Engineer: The target is the Holliday junction branch migration subunit RuvA from a Cloacimonadota bacterium: MVDYVKGKIVHKSPTSVVVEIGGFGIKVNIPISTSESIGNEGEGVKLLTFITIKNEELNLYGFATLNEKELFRKLVSVQGIGAKTALRILSETLVETFERAVVEEDMNTLTSIHGIGPKTAKRIMFELKEEIKEALPIAQIPPIKKEAISGLVSLGFKATKARELVERVLKEKKIDTLEELIKETLKGV

The starting binder is a nanobody: QVQLVESGGGLVQAGGSLRLSCVVSGSTFSVLVTGWYRQAPGKQRELVAAIFSDGGTHYVDSVKGRFTISKDNAKKTVYLQMNSLKPEDTADYFCNLLQRDDGLVAVWGQGTQVTVSS

Predicted complex (target, then binder):
């Protein structure tokens, strides 16, 4: 129904943002990690959204990336996992780390998330493992490597140089976010 | 639409100082890094200094200790304080930002000329 919202941030907290769109203030519930990655009040934002209806209330959830939105959708489909737990998972771990843990049946990583016990972790693995495995070869968002290379090209680096710089950082360090990859790559210039 | 406008360039003698300003207008989206680049005649544009979303900074070796990048979020302005200027610092200076808006997109200013006379 509502696929994304794009507008001005008029209020921001660690777990929500109010986005003004054409005179409407739309409250969007977000992971803490998303709150930390978007701008401050007065700045623009685009959030990919997922709408739910619970107890006759409409709730809008927002994410910075398609991978986050899709993991949220998968998580709320699991019996015993509601939107609050799904947001906590996204706030406490990276999508790639969480999905790898599910596919590899890494109980320690899954149960390290607050509110996820062994029974819930097993249910997540049982219900989501195959769906996550099928999605991994066909990413909806380009891998952070490709996106970082494209970003450096937009900054004026030649494509071959951009690839070389990004690959050097990835060979030397474990980088899980686009922001950190861009930061580390530019530091090597 | 996001627009960047640089100012503060000019002619200065070696050893002098200049402060460049880059005013950001319009709505920005998920800005990852803001930076200053320079391009001397006949040369490729090069990074000078960057300031990241977490407040960290980076300087290329040729300007380290002499240049300082900073930002004022209230004024939507990014600064480059340039001290101990050398003739080899002569270039067009460009401000940019890299933002996530349907992918990573760089927005560039039009540039401001800095000429350092010996």
């Amino acid at each position: 129904m509502v696929d994304y919202v794009k507008g001005k941030i008029v209020h921001k907290s660690p777990t929500s943002v109010v986005v003004e769109i054409g005179g409407f203030g739309i409250k969007v519930n977000i992971p803490i990690s998303t709150s930390e990655s978007i701008g401050n009040e007065g700045e623009g934002v685009k959030l990919l959204t997922f709408i739910t209806i619970k107890n006759e209330e409409l709730n809008l959830y927002g994410f910075a990336t398609l991978n986050e939105k899709e993991l949220f959708r998968k998580l709320v489909s699991v019996q015993g996992i509601g939107a609050k737990t799904a947001l906590r998972i996204l706030s406490e771990t990276l999508v790639e780390t969480f999905e790898r843990a599910v596919v590899e049946e890494d109980m320690n990583t899954l149960t390290s998330i607050h509110g996820i016990g062994p029974k819930t972790a097993k249910r997540i693995m049982f219900e989501l493992k195959e769906e996550i495995k099928e999605a991994l070869p066909i990413a909806q968002i380009p891998p952070i490597k490709k996106e970082a290379i494209s970003g450096l090209v937009s900054l004026g680096f030649k494509a071959t140089k951009a690839r070389e710089l990004v690959e050097r950082v990835l060979k030397e360090k474990k980088i899980d976010t686009l922001e950190e990859l861009i930061k580390e790559t530019l530091k090597g210039v | 639409q996001v627009q960047l406008v640089e100012s503060g360039g000019g002619l200065v003698q070696a050893g002098g100082s200049l402060r460049l300003s880059c005013v950001v207008s319009g709505s920005t989206f998920s800005v990852l890094v803001t930076g200053w680049y320079r391009q001397a005649p006949g040369k490729q544009r090069e990074l000078v200094a960057a300031i990241f979303s977490d407040g960290g900074t980076h300087y290329v070796d040729s300007v380290k200790g002499r240049f300082t990048i900073s930002k004022d979020n209230a004024k939507k302005t990014v600064y480059l304080q340039m001290n101990s200027l050398k003739p080899e610092d002569t270039a067009d200076y460009f401000c940019n930002l890299l933002q996530r808006d349907d992918g990573l997109v760089a927005v560039w200013g039009q540039g401001t000329q800095v000429t350092v006379s010996s």

How does it sit?

Analyst: Structures and binding changes here all come from a model's assessment of each variant's interface, not from measurement. Numbering runs sequentially along each chain, not by an antibody scheme. The binder's CDR3 lies against the target's helical stretch from Glu147 to Leu155, CDR2 meets Lys183, Leu186 and Lys187, and CDR1 reaches both the helix carrying Leu178 and the strand at Gly44.

Engineer: Does L32F compromise recognition of the target?

Analyst: No, predicted recognition improves, and this mutant becomes the parent sequence. Leu32 in CDR1 rests on the target's Leu178, Glu179 and Ile182, and phenylalanine keeps the same partners. Its broader ring may cover this largely hydrophobic patch better.

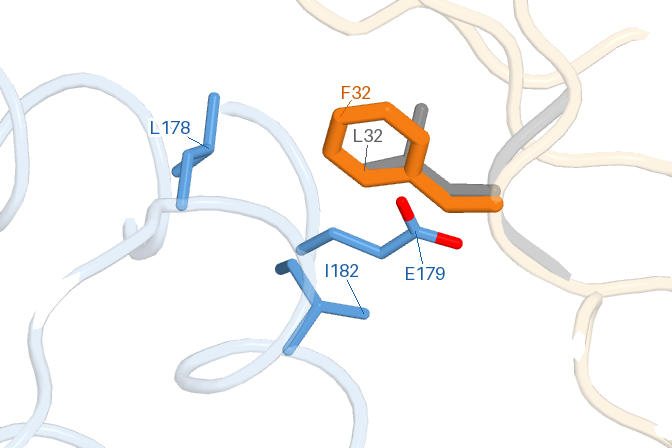
L32F beside target Leu178, Glu179 and Ile182, with the old side chain gray, the new one orange and target residues blue. Dashes in these pictures mark polar contacts in a single prediction; a bond that most other predictions lack is treated as absent in the text.

Engineer: With A106N, would the binder hold the target more firmly?

Analyst: No, far less firmly, the model predicts. Ala106 in CDR3 nestles against the target's Ser154 and Leu155, its backbone hydrogen bonding to Ser154. Asparagine forms its own hydrogen bonds to that serine but leaves Leu155, and contacts with target Gly151, Lys187 and Val189 fall away elsewhere. The larger side chain may disturb the seating.

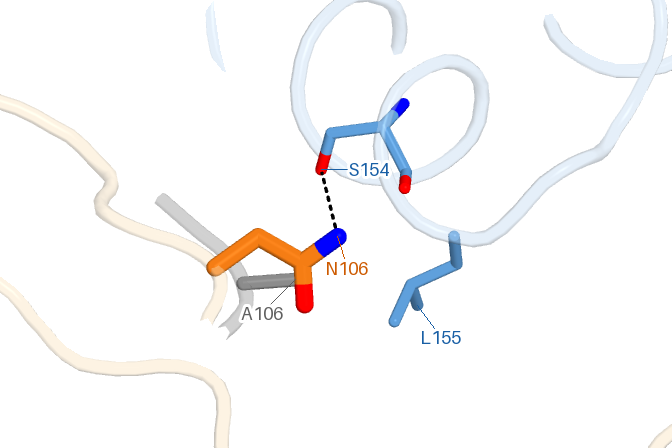
A106N near target Ser154 and Leu155, with the old binder overlaid on the new pose.

Engineer: True or false: F52Y strengthens binding.

Analyst: False; predicted binding gets weaker. Phe52 in CDR2 lies across the target's Lys183, Leu186 and Lys187. Tyrosine hydrogen bonds to the Lys183 backbone but loses the other partners, while binder Phe32 leaves target Ile182. Accommodating the hydroxyl seems to cost nonpolar packing.

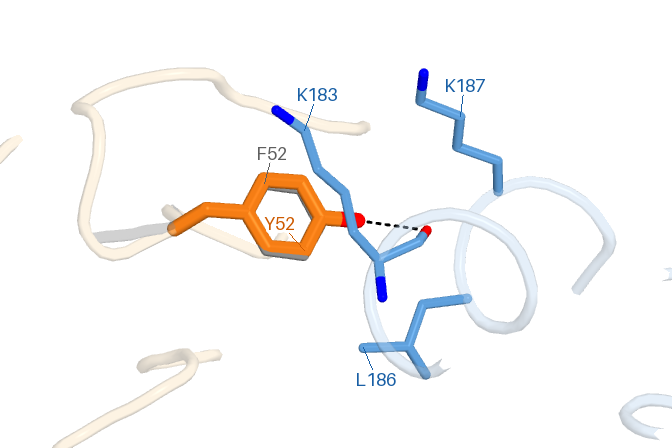
F52Y near target Lys183, Leu186 and Lys187, with the old binder overlaid on the new pose.

Engineer: How does R100Y+D102G+G103R change affinity?

Analyst: It probably raises predicted affinity, and all three CDR3 mutations enter the parent sequence. Arg100's salt bridge to target Glu147 gives way to tyrosine packing against target Ala64 and Leu178. Position 102 has no steady contact before or after, and position 103 only grazes Glu147 either way. Binder Leu98 and Ala106 lose some contacts. The new aromatic packing may help, but no single mutation can take the credit.

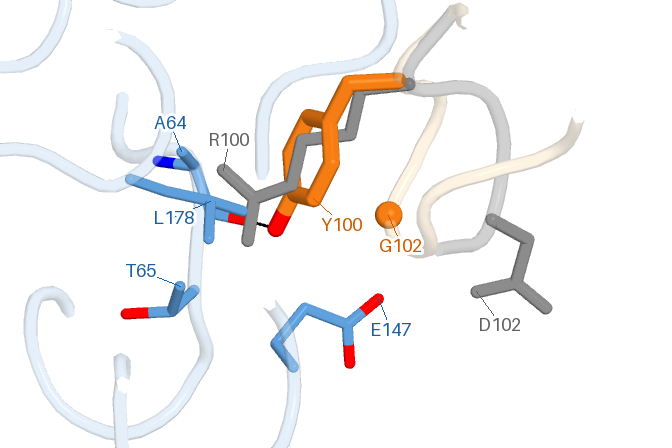
R100Y and D102G near target Ala64, Thr65, Glu147 and Leu178, with the old binder overlaid on the new pose.

Engineer: Does S30G+F32L compromise recognition?

Analyst: Yes, predicted recognition suffers. In CDR1, glycine gives up Ser30's contact with target Ile38. Leucine at 32 keeps target Leu178 and Glu179 but trades Ser37 for Ile182. The result fits the earlier preference for phenylalanine, though the glycine may contribute.

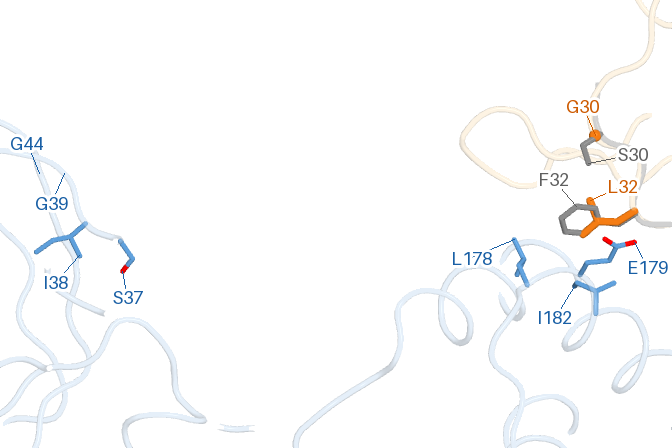
F32L and S30G beside target Ser37, Ile38, Leu178, Glu179 and Ile182.

Engineer: Would S30P+L104Q give a firmer hold?

Analyst: No, the modelled hold is much weaker. Proline at 30 also loses target Ile38. Leu104 in CDR3 fits among the target's Glu147, Gly151, Leu178 and Ile182. Glutamine hydrogen bonds to the Glu147 backbone but no longer packs against that residue or Ile182, and binder Tyr37 leaves target Leu155. A polar amide may suit this greasy site poorly, though proline could share the blame.

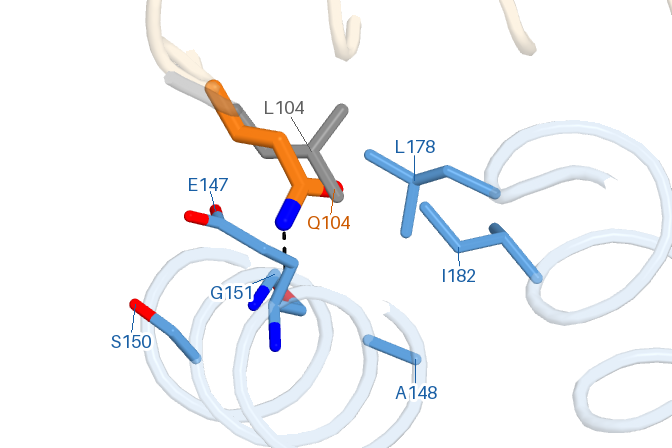
L104Q among target Glu147, Gly151, Leu178 and Ile182.

Engineer: True or false: F29L+F32T+L98Y strengthens binding.

Analyst: False; predicted binding is far weaker. In the parent sequence, Phe29 brushes target Gly44 and Lys46, Phe32 covers Ser37, Leu178 and Glu179, and Leu98 in CDR3 meets Leu155 and Ile182. The model cannot place the mutant reliably, so its contacts are unknown. Losing the ring at 32 or crowding position 98 could be responsible.

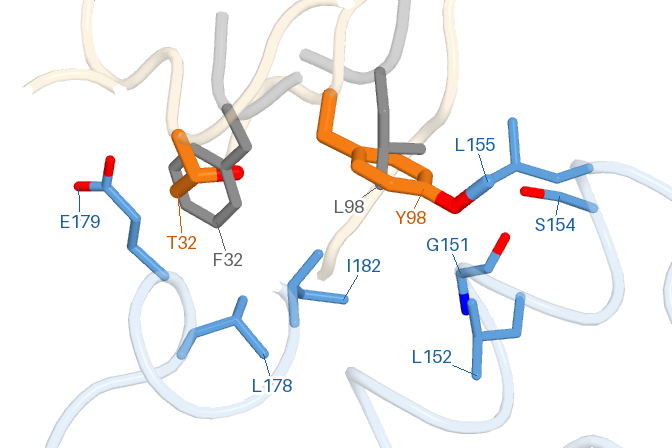
L98Y and F32T near target Gly151, Leu155, Leu178, Glu179 and Ile182.

Engineer: How does F29I change affinity?

Analyst: It probably leaves predicted affinity unchanged, so Phe29 stays. That CDR1 ring only skims target Gly44 and Lys46, and isoleucine finds no steady partner. The pose shifts, but there appears to be little to lose here.

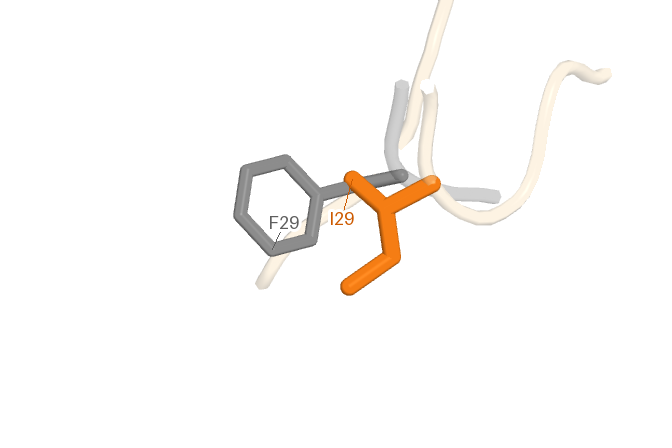
F29I, with the old binder overlaid on the new pose and no target residue close enough to draw.

Engineer: Does S53Q+L104T compromise recognition?

Analyst: Yes, the model predicts poorer recognition. Ser53 in CDR2 hydrogen bonds to target Glu179, whereas glutamine merely rests against it. Threonine at 104 adds a hydrogen bond to target Glu147 but cannot match leucine's reach to Leu178 and Ile182. The pose shifts, binder Leu98 and Ala106 regain contacts, and Tyr100 leaves target Leu178. Lost hydrophobic packing is a plausible cause, as is the lost serine bond.

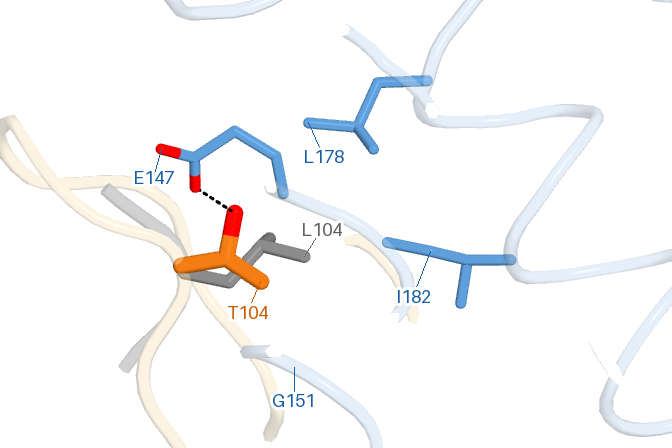
L104T near target Glu147, Gly151, Leu178 and Ile182, with the old binder overlaid on the new pose.

Engineer: With H58Y, would the binder grip more firmly?

Analyst: No, less firmly in the prediction. His58 in CDR2 hydrogen bonds to the target backbone at Leu186, Lys187 and Val189. Tyrosine retains only its bond and packing with Lys187, and binder Tyr37 loses target Leu155. Histidine's compact ring, with its two nitrogens, seems better matched to this helix end.

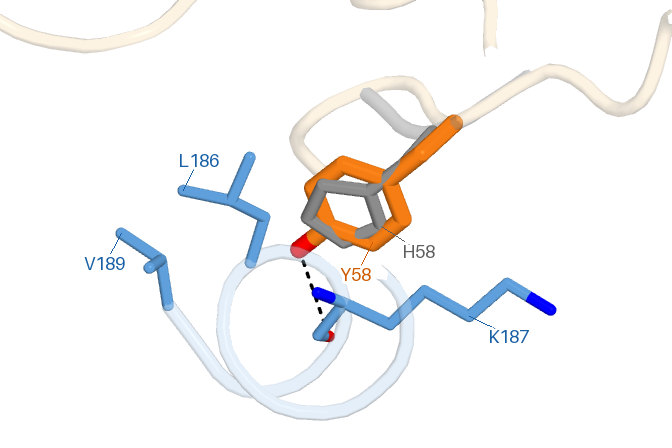
H58Y beside target Leu186, Lys187 and Val189.

Engineer: True or false: A106L strengthens binding.

Analyst: False; computed binding weakens. Ala106 now touches only target Ser154, and leucine reaches Leu155 too. But the pose shifts: binder Leu98 loses Leu155, while Leu104 loses target Gly151 and its backbone bond to Glu147. Together with the asparagine mutant, this suggests little spare room, whatever the polarity.

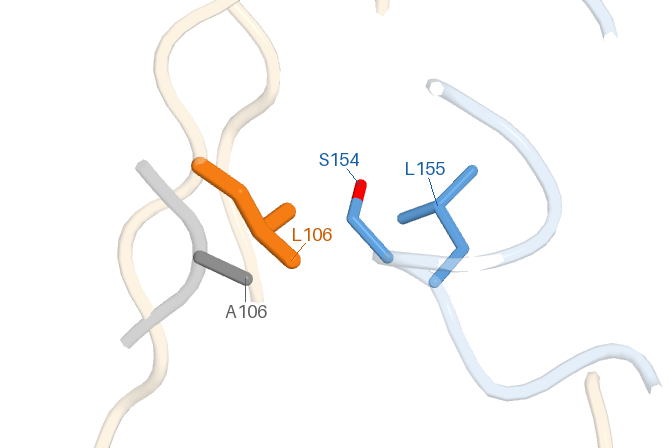
A106L beside target Ser154 and Leu155.

Engineer: How does S30R+T34N change affinity?

Analyst: It probably raises predicted affinity, and both CDR1 mutations join the parent sequence. Ser30 touches only target Ile38. Arginine extends along the target's Ser37, Ile38 and Gly39, hydrogen bonds to the backbone of Glu36 and Ile38, and forms a salt bridge with Glu179. That seems to outweigh the like charge of nearby target Lys12. Position 34 has no steady contact either way, so arginine is the likelier contributor, though it is not tested alone.

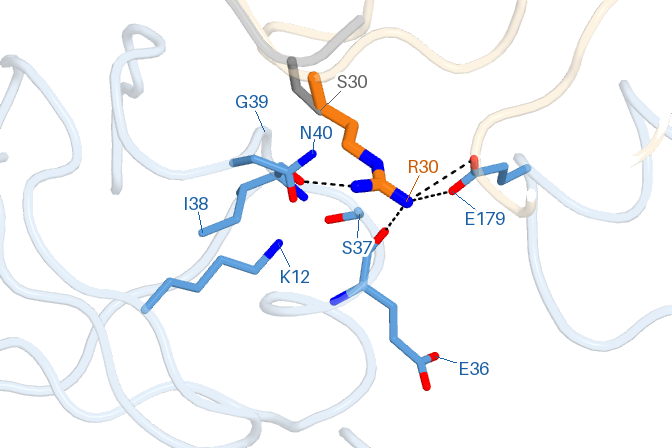
S30R among target Lys12, Glu36, Ser37, Ile38, Gly39 and Glu179.

Engineer: Does G102S compromise recognition?

Analyst: No, predicted recognition is essentially unaffected, and Gly102 stays. This CDR3 glycine has no steady partner, and serine only brushes target Lys46 and Ala64, apparently too lightly to matter.

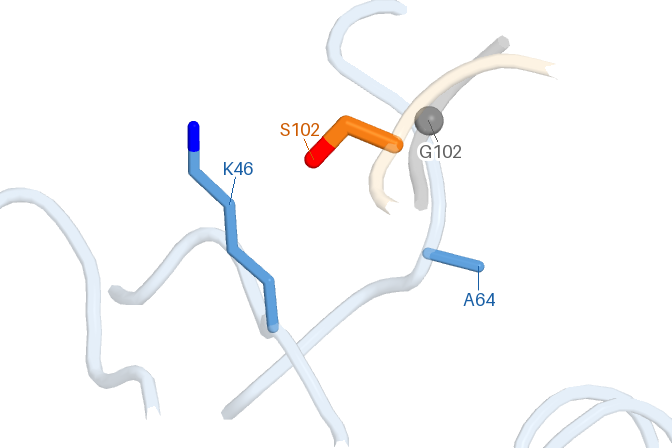
G102S near target Lys46 and Ala64.

Engineer: Would F52M+L104V make the hold firmer?

Analyst: No, it is predicted to be far looser. Methionine keeps Phe52's contacts with target Lys183 and Leu186 but loses Lys187. Valine retains all of Leu104's partners and its backbone bond. Those modest differences hardly explain so large a drop. Both replacements are smaller and may fill their sites less snugly.

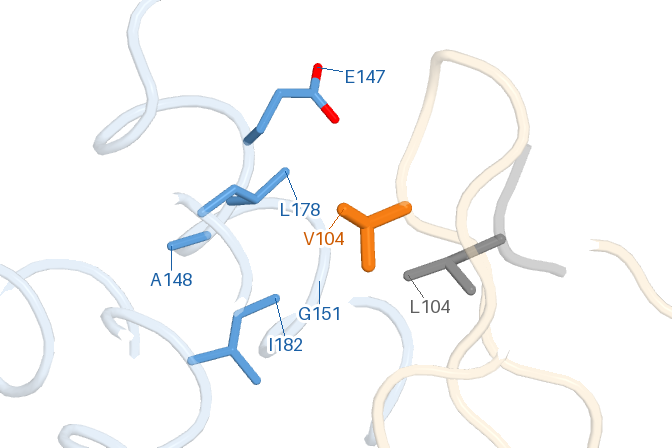
L104V among target Glu147, Gly151, Leu178 and Ile182.

Engineer: True or false: T28N+N96M strengthens binding.

Analyst: False; modelled binding gets much weaker. Thr28 in CDR1 makes a backbone-to-backbone hydrogen bond with target Gly44, while asparagine has no steady contact. In CDR3, Asn96 grazes target Leu155 and methionine packs against it, but the pose shifts and framework Trp108 loses its bond to the target's Ser154 backbone. Either mutation might dislodge these anchors.

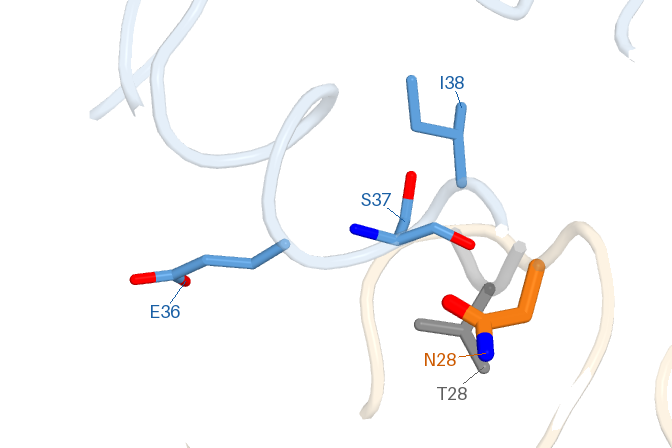
T28N near target Glu36, Ser37 and Ile38, with the old binder overlaid on the new pose.

Engineer: How does F32Y change affinity?

Analyst: It probably leaves predicted affinity about the same, so Phe32 stays. Tyrosine preserves the packing on target Leu178, Glu179 and Ile182 and adds a hydrogen bond to the Ser37 backbone, while binder Tyr100 picks up target Ala64. The ring seems to matter more than the hydroxyl.

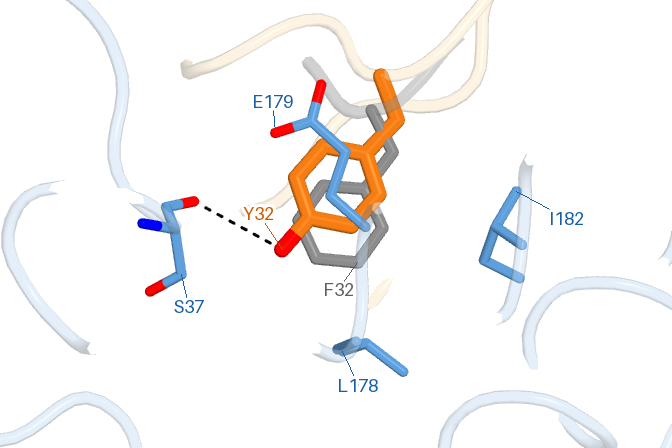
F32Y beside target Ser37, Leu178, Glu179 and Ile182.

Engineer: Which design comes out best?

Analyst: The one carrying S30R+L32F+T34N+R100Y+D102G+G103R. It is predicted to bind far better than the start, with a confidently modelled interface in which its Arg103 forms a salt bridge to target Glu147. Its sequence is: QVQLVESGGGLVQAGGSLRLSCVVSGSTFRVFVNGWYRQAPGKQRELVAAIFSDGGTHYVDSVKGRFTISKDNAKKTVYLQMNSLKPEDTADYFCNLLQYDGRLVAVWGQGTQVTVSS

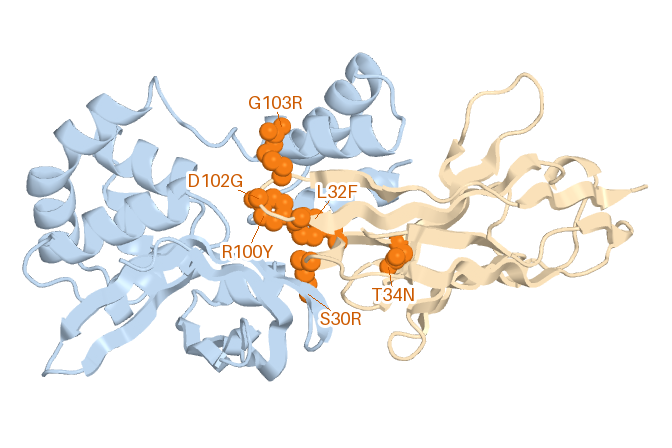
The whole final complex, with the target pale blue, the binder pale orange and side chains that differ from the start as orange spheres.

Engineer: What does this target want from a binder?

Analyst: The predictions favor hydrophobic cover for the target's Leu155, Leu178, Ile182 and Leu186. On the binder, that means an aromatic ring at 32, phenylalanine at 52, and probably leucines at 98 and 104, although those two change only alongside other mutations. Position 106 does best with a small alanine.

Around that core, they favor His58 against the target's backbone, and designs that keep the hydrogen bonds from Thr28, Ser53 and Trp108. Arg30 reaching target Glu179, Tyr100 on Leu178 and Arg103 at Glu147 belong to favorable combinations. Positions 29 and 102 tolerate the swaps tried.

The predictions argue against bulk at 106, tyrosine at 52 or 58, and probably shorter or polar side chains at 104. A new hydrogen bond does not appear to repay lost packing on this surface.